Client: The target is a Pvc16 N-terminal domain-containing protein: MKTAIRDCSGSLRALIERELQDDVDLSPYFDPFDPSPDAIGTMIVTLNNPEELAETDHEGVSLWLYLVERDAETLNQPPRRIARDRLLRRPLPLRLHYLVTPQVNHKTREQAGELEQLILGKVLQLFHDEASLSGARLVNTLSGQPLEFFVRLEPLSLEQITRVWEALDRPYQLCVSYEVSVVPIDSAAEAAMIVPVDVSMPETGVARALEDA

The starting design is a nanobody: QVQLQESGGGLVQAGGSLRLSCAASGRPISRQNMGWFRQAPGKEREFVATVKGRDGSTVYADFVKGRFTLSRDNAKNMVYLQMNSLKPEDTAVYYCGAGSPYYDDFDPGYINYWGQGTQVTVSS

Here is the predicted structure of the unmutated complex.
Amino acid sequence: MKTAIRDCSGSLRALIERELQDDVDLSPYFDPFDPSPDAIGTMIVTLNNPEELAETDHEGVSLWLYLVERDAETLNQPPRRIARDRLLRRPLPLRLHYLVTPQVNHKTREQAGELEQLILGKVLQLFHDEASLSGARLVNTLSGQPLEFFVRLEPLSLEQITRVWEALDRPYQLCVSYEVSVVPIDSAAEAAMIVPVDVSMPETGVARALEDA
Amino acid sequence: QVQLQESGGGLVQAGGSLRLSCAASGRPISRQNMGWFRQAPGKEREFVATVKGRDGSTVYADFVKGRFTLSRDNAKNMVYLQMNSLKPEDTAVYYCGAGSPYYDDFDPGYINYWGQGTQVTVSS
Repeated sequence: MKTAIRDCSGSLRALIERELQDDVDLSPYFDPFDPSPDAIGTMIVTLNNPEELAETDHEGVSLWLYLVERDAETLNQPPRRIARDRLLRRPLPLRLHYLVTPQVNHKTREQAGELEQLILGKVLQLFHDEASLSGARLVNTLSGQPLEFFVRLEPLSLEQITRVWEALDRPYQLCVSYEVSVVPIDSAAEAAMIVPVDVSMPETGVARALEDA
Repeated sequence: QVQLQESGGGLVQAGGSLRLSCAASGRPISRQNMGWFRQAPGKEREFVATVKGRDGSTVYADFVKGRFTLSRDNAKNMVYLQMNSLKPEDTAVYYCGAGSPYYDDFDPGYINYWGQGTQVTVSS
């Protein structure tokens, strides 16, 4: 599906938002429906990058898709045979890289750094405890699909961190990077008809099979 | 804790009108973004109209082009969608949704609570 990237991002955003809203210590910041007397729930989880979030009046979490790459581990899988003379193209397998950056206003909140660390700790706990995205966690066009994506915390090298934050034109902020794999982009092409080529070599009978042993 | 119940759907001829209602409970509608969304068979759920809880302003999808009017009654905790000049392509299940008032994006992924939906069918 061409929507797979958009809806993977939406699924992650909604999941992180829900978990922050449900946390007893963070719900006053993230859940506008929190019943606590002092709760206002003004913080958001957005797909905007850290610079875009910082340019608003909002605080919360930036979940930024900053790199899309092809998954090399699945590139050699053959087309799936669906009939004697028809092959279905395999999906384009992707790895998606998300930068998760808490953004709390340090000028207006005491202990803003501690709150950012608490937010990030909750996100780390979420994906340590449940390292996949499937079933009820999937939204939009991914909902109801028999899909499972694996969410993995990945180290950023000093070079990678520097390049990402240079591209944002912002000082480094506390962040983590998650990889989500394998996100499929299905082919829009019809199943290819294969020309019947005699790929059974007459000389490759049982004797050849025994030589592979 | 927000519960939403839609009503007012049904069958109507093209060019006709319907008024959908959404009864909200659990929180005042002034503390949330309230909106209408629709889903036709085999299609994605799509934004129709929303009212922002913070300032009461309304936003409409381009495809409704002044045919639909969203209103709210804060005292009754109700949101209404007046649908005029209905077309067969307006046939869908219509959902009421509630989301955080702090987002400016109204995609379905930003909605925290959904109603059960009400069917609207427009015959040609």

How does it sit?

Consultant: Every structure and effect discussed here is computed rather than measured. Numbering is sequential along each chain, not by an antibody scheme.

In the binder's CDR3, Y103 hydrogen-bonds to the target's helical R13 and E17, while G109 and Y110 also meet R13. Binder S100, P101 and Y102 rest on target loops, and binder V2, R27, Q32 and Y113 surround target F33. The binder's framework E44 forms a salt bridge with target R6.

Client: The first candidate is Y102→D, replacing a binder ring that lies against target G41 and T42. Would it be expected to bind less well than the start?

Consultant: Yes, weaker binding is predicted, so the start remains the running best. No reliable pose emerges. A short, charged aspartate probably cannot cover that loop as tyrosine does.

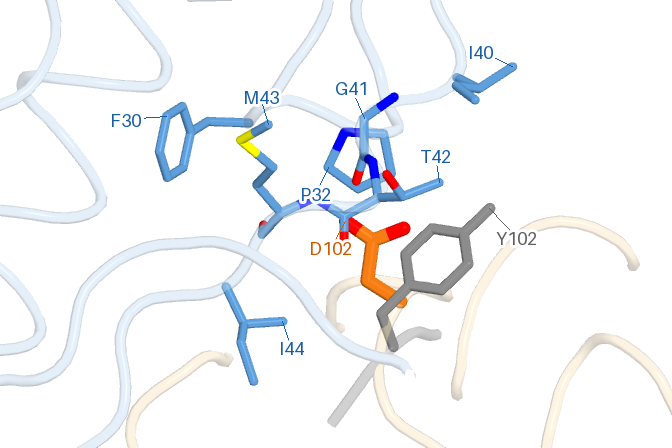
Y102→D is overlaid on the earlier pose near target G41 and T42, with the old side chain gray, the new one orange and target residues blue. Here and below, any dashes link polar atoms that lie close in one sampled model; a bond that most other predictions lack is treated as absent in the text.

Client: Binder I29 and D107 have no steady hold on the target. Is I29→V with D107→E deleterious to predicted binding?

Consultant: Yes, severely, and the pose becomes uncertain. The contacts don't explain it, and neither mutation can be singled out.

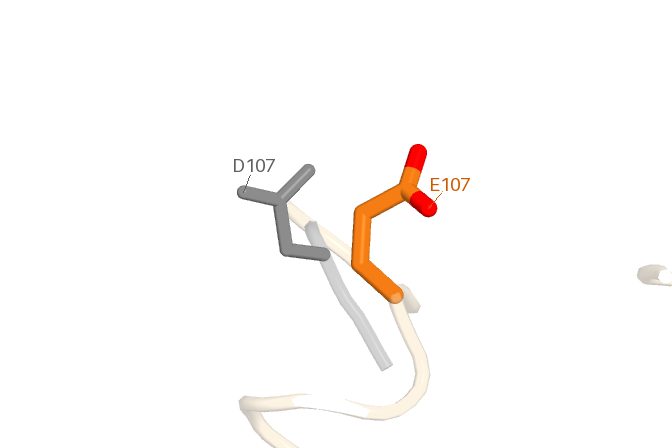
D107→E is shown, with no target residue close enough to draw.

Client: Binder R31 grazes target P32. Binder Y103 hydrogen-bonds to target R13, E17 and the V45 backbone, and leans on I44. Does R31→K with Y103→F weaken the modelled interaction?

Consultant: Yes, greatly, leaving no dependable pose. Phenylalanine lacks tyrosine's hydrogen-bonding hydroxyl, a plausible cause, though the lysine may contribute.

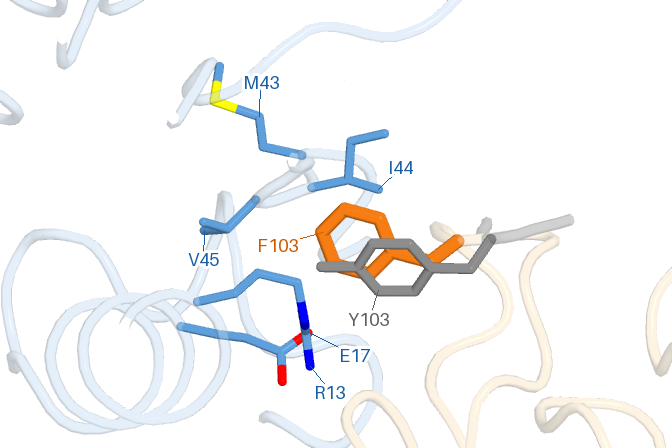
Y103→F is overlaid on the earlier pose beside target R13, E17, I44 and V45.

Client: Binder Y110 lies against target R13. Can the Y110→D candidate be expected to out-bind the running best?

Consultant: No, it falls far short in the prediction and cannot be placed with confidence. Aspartate might seem a natural partner for arginine, but R13 apparently prefers a broad ring beside it.

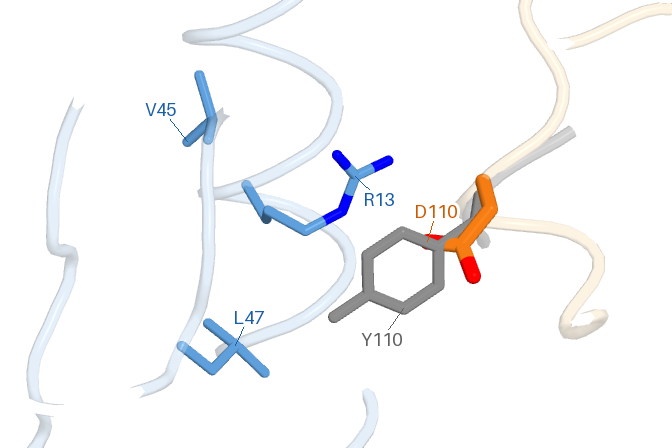
Y110→D is shown with target R13, V45 and L47.

Client: Binder R31 only brushes target P32, and R54 in CDR2 has no steady contact. Rate R31→H with R54→L as positive, negative or null for predicted affinity.

Consultant: Positive, most likely, and by a lot, making this the running best. Neither new residue holds the target steadily, but binder Q32 gains a hydrogen bond to the target's P32 backbone, and binder Y102 reaches target H58. Perhaps the loops settle differently, though this pair alone cannot show which mutation matters.

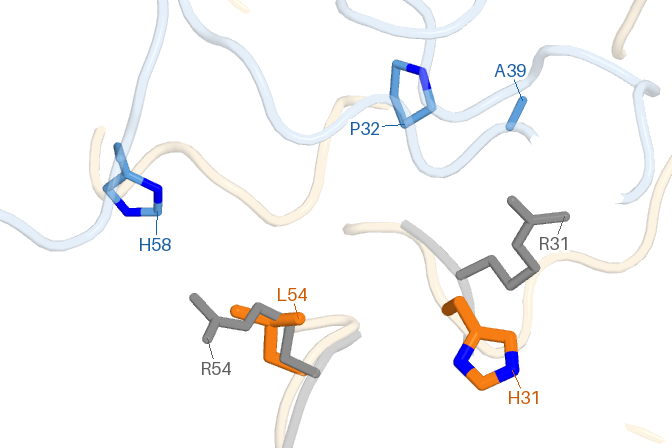
R31→H and R54→L are shown with target P32, A39 and H58.

Client: Binder N112 now hydrogen-bonds to target Q21 and, through its own backbone, R18, while touching F33. Would N112→D be expected to bind less well than the running best?

Consultant: Yes, much weaker binding is predicted, with no trustworthy pose. Aspartate loses the amide's hydrogen-bond donor and adds a negative charge, probably unwelcome near target E17.

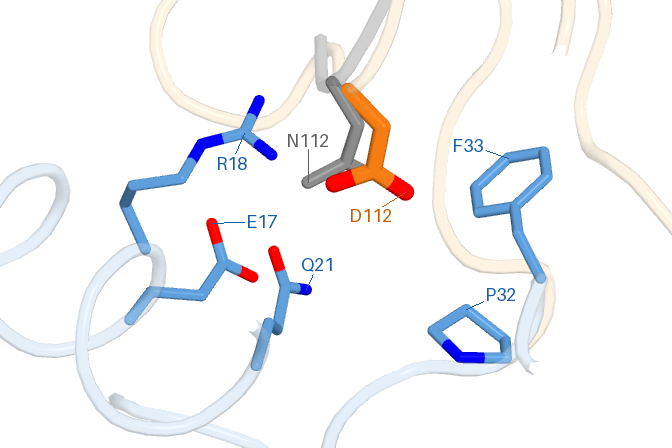
N112→D is overlaid on the earlier pose among target E17, R18, Q21 and F33.

Client: Binder Y102 covers target G41, T42 and H58. Is Y102→R deleterious to predicted binding?

Consultant: Yes, strongly, and no clear pose results. With both charges faring poorly, this patch seems to prefer tyrosine's neutral ring.

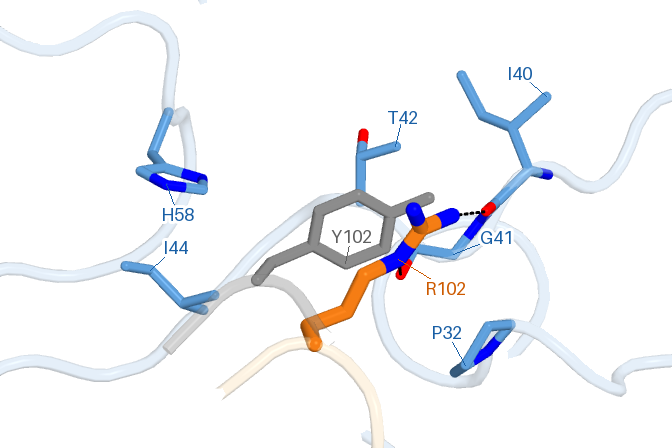
Y102→R is shown with target G41, T42 and H58.

Client: Binder Q32 hydrogen-bonds to the target's P32 backbone and rests on F33. Does Q32→L weaken the modelled interaction?

Consultant: Yes, it is predicted to weaken it greatly. Leucine finds no steady contact, while binder A98 loses target F33 and binder S100 loses target P32. Its shape may fit poorly and unsettle the neighbouring CDR3.

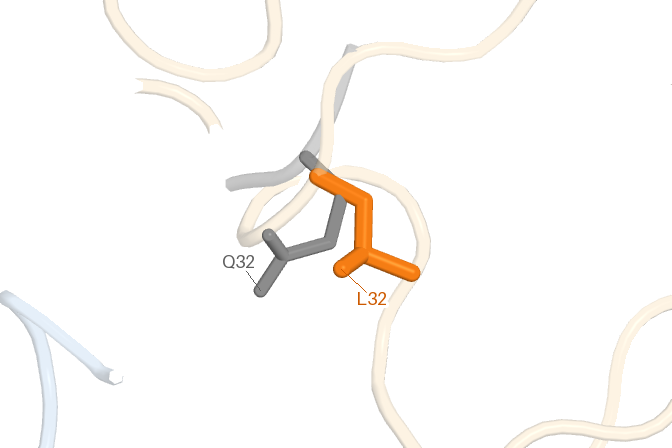
Q32→L is shown with the old binder overlaid on the new pose and no target residue close enough to draw.

Client: Back to binder Y102, against target G41, T42 and H58. Can Y102→W be expected to out-bind the running best?

Consultant: No, it is predicted to fall far short. Tryptophan keeps those contacts and adds hydrogen bonds with the target's G41 backbone and H58, but the pose shifts. Binder Q32 loses its hydrogen bond, and A98 and S100 lose their packing. The bulkier ring seemingly gains local contacts at the expense of the grip on target P32 and F33.

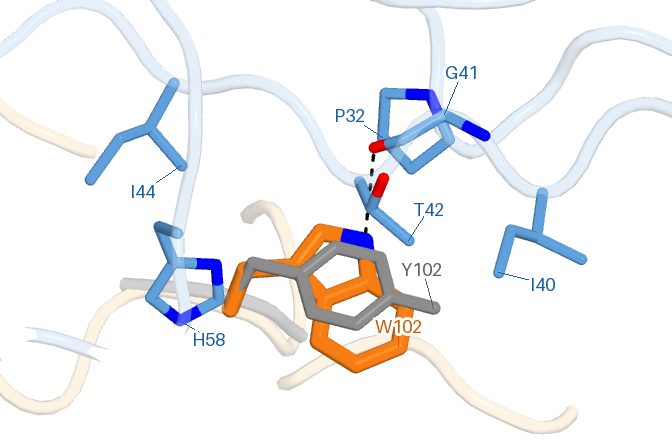
Y102→W is shown with target P32, G41, T42 and H58.

Client: Binder Q32 still meets the target's P32 backbone and F33. Rate Q32→I as positive, negative or null for predicted affinity.

Consultant: Positive, most likely, and it joins the running best. Isoleucine gives up the hydrogen bond but stays against target F33. Since leucine does not, greasiness alone seems insufficient, and branching next to the backbone may provide the fit.

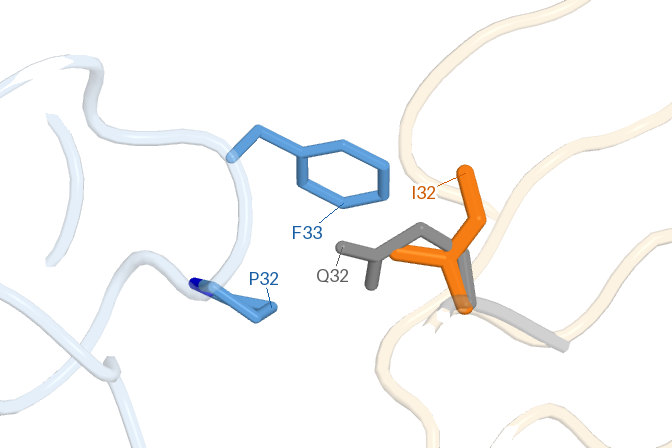
Q32→I is shown with target P32 and F33.

Client: In this design, binder N112 hydrogen-bonds to target Q21 and touches F33. Would N112→D be expected to bind less well here?

Consultant: Yes, far weaker binding is predicted again. The aspartate still touches target F33 but sits close to E17, which supports charge repulsion as the reason.

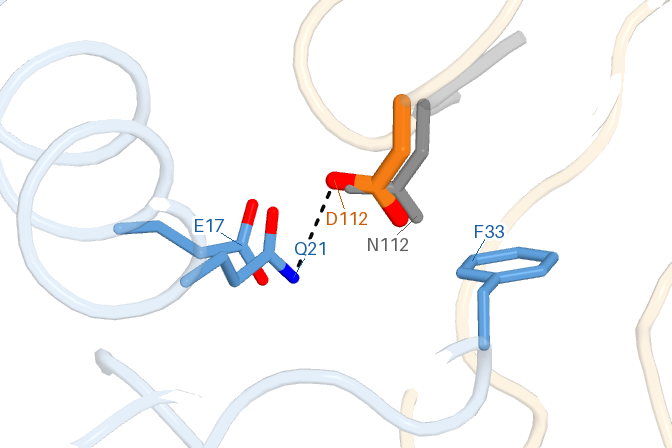
N112→D is shown with target E17, Q21 and F33.

Client: Binder I32 rests on target F33. Is I32→Y deleterious to predicted binding?

Consultant: Yes, very much so, and the binder has no convincing placement. Two aromatic rings can pair well, but tyrosine is probably too large for this space.

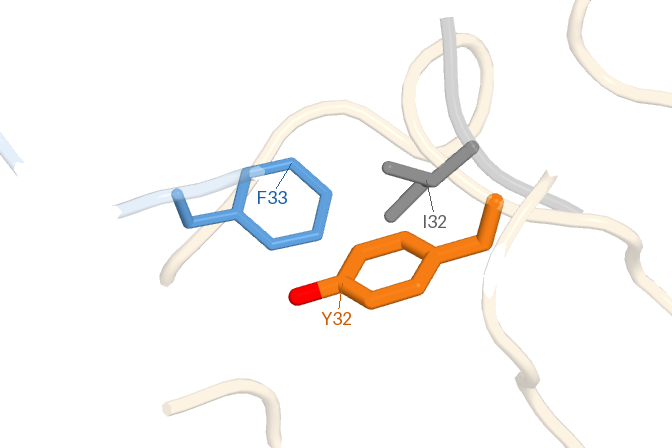
I32→Y is shown with target F33.

Client: Binder G99 just skims target F33. Does G99→W weaken the modelled interaction?

Consultant: No, it is essentially unaffected, and glycine stays. Tryptophan also only skims F33, so its bulk presumably lies away from the interface.

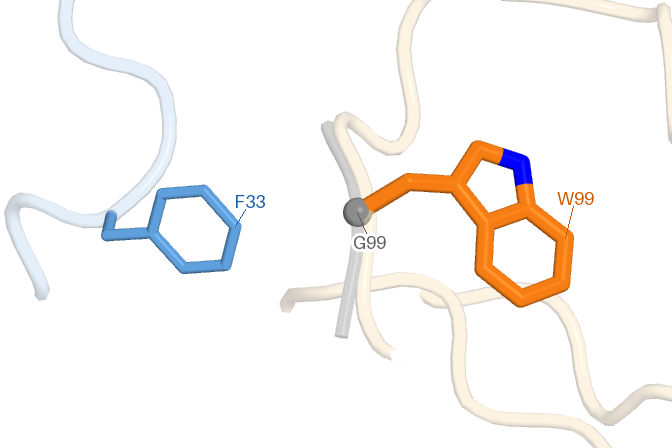
G99→W is shown with target F33.

Client: Binder G109 hydrogen-bonds through its backbone to target R13. Can G109→S be expected to out-bind the running best?

Consultant: Yes, it is predicted to, and it is carried forward. Serine keeps that bond and adds contact with target V139, plausibly filling a small gap.

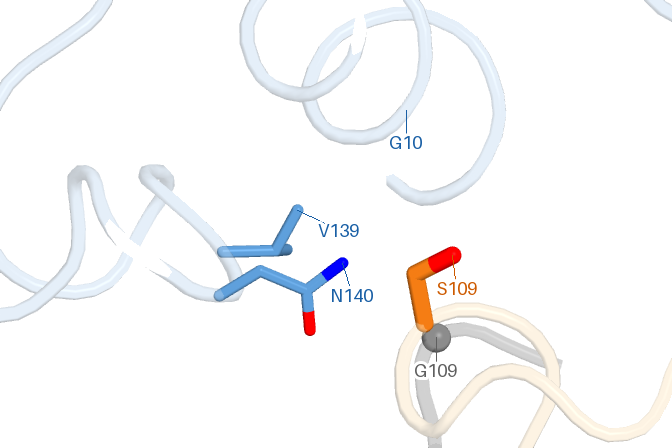
G109→S is shown with target G10, V139 and N140.

Client: Neither binder H31 nor M34 steadily contacts the target. Rate H31→R with M34→V as positive, negative or null for predicted affinity.

Consultant: Null, most likely, so neither is kept. The arginine grazes target P37, D38 and A39, while the valine has no steady contact. Binder R27 moves a hydrogen bond from the target's F33 backbone to that of P32, and leaves P35. These small changes may cancel out.

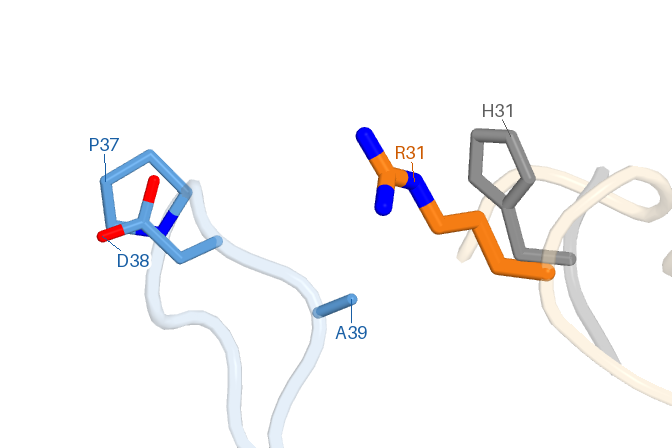
H31→R is shown with target P37, D38 and A39.

Client: Binder P28 has no lasting target contact. Would P28→S be expected to bind less well than the running best?

Consultant: No, comparable binding is predicted, and proline stays. Serine makes no lasting contact either, and proline's rigidity appears dispensable here.

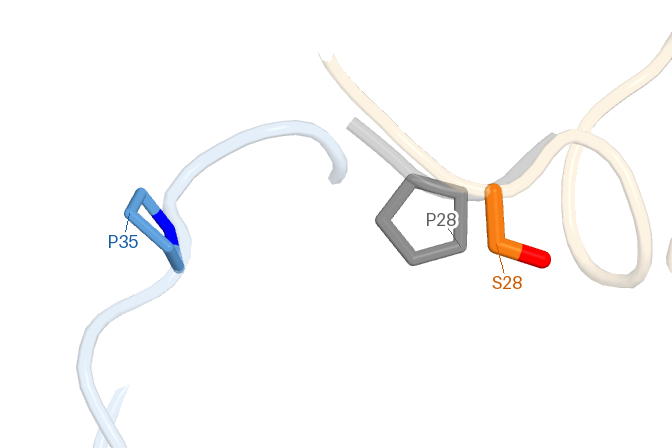
P28→S is shown with target P35.

Client: Binder G99 brushes target F33, and binder S100 sits against target P32. Is G99→M with S100→I deleterious to predicted binding?

Consultant: Yes, heavily, with no reliable pose. Since position 99 tolerates tryptophan, isoleucine crowding target P32 is the likelier cause, but neither mutation appears alone.

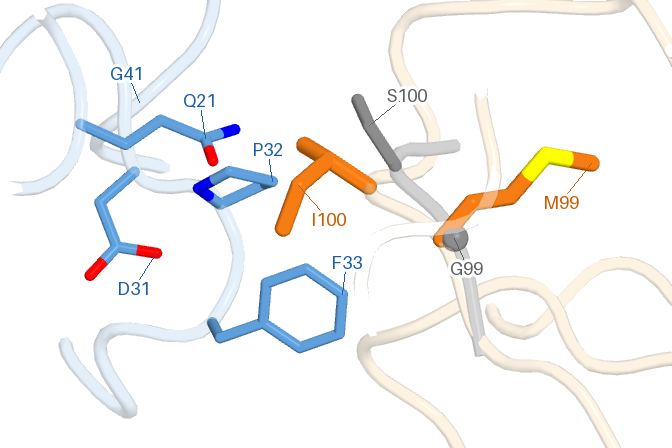
G99→M and S100→I are overlaid on the earlier pose near target P32 and F33.

Client: Binder H31 lacks a steady contact. Does H31→R by itself weaken the modelled interaction?

Consultant: No, it is essentially unchanged, so histidine stays. Arginine has no steady contact either. This reversal suggests that R54→L accounts for the earlier pair's gain, although the design has changed since and the contacts don't show how.

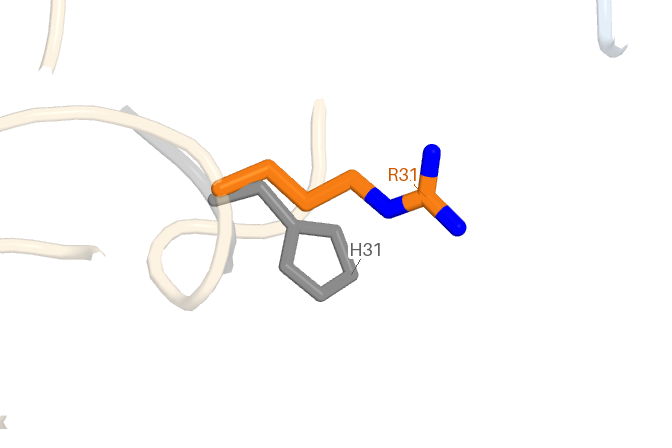
H31→R is shown, with no target residue close enough to draw.

Client: Which design comes out best overall?

Consultant: The one carrying R31→H, Q32→I, R54→L and G109→S: QVQLQESGGGLVQAGGSLRLSCAASGRPISHINMGWFRQAPGKEREFVATVKGLDGSTVYADFVKGRFTLSRDNAKNMVYLQMNSLKPEDTAVYYCGAGSPYYDDFDPSYINYWGQGTQVTVSS

It is predicted to bind far better than the start, with a confidently modelled interface.

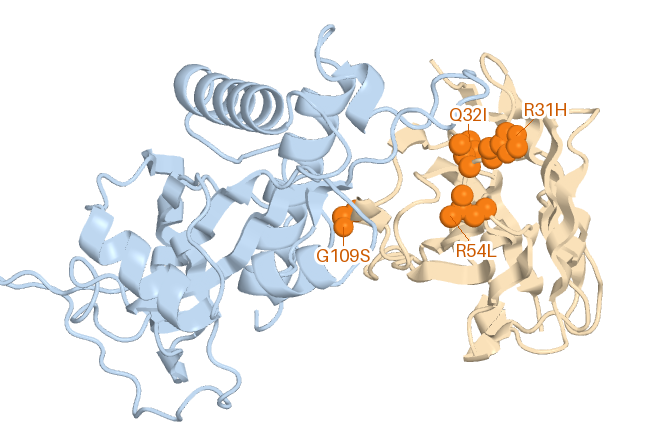
The whole final complex is shown with the target pale blue, the binder pale orange and side chains that differ from the start as orange spheres.

Client: What does this target want from a binder?

Consultant: The predictions favor a close fit around target P32 and F33. Binder V2, I32, A98, N112 and Y113 surround F33, while S100 and P101 rest on P32. At binder position 32, isoleucine is preferred to glutamine, and both to leucine or tyrosine.

Along the target's helix, they favor binder Y103 hydrogen-bonding to R13 and E17, the ring of binder Y110 against R13, and the neutral amide of binder N112 facing Q21. On the target's other loops, they favor tyrosine at binder 102 over G41, T42 and H58, and a small serine at binder 109 against V139. Leucine at binder 54 appears helpful despite lacking direct contact.

They disfavor aspartate at binder 102, 110 or 112, and arginine or tryptophan at 102. On the less certain evidence of paired mutations, they also argue against removing the hydroxyl of binder Y103, enlarging S100, or assuming that loop residues without target contacts are free to change.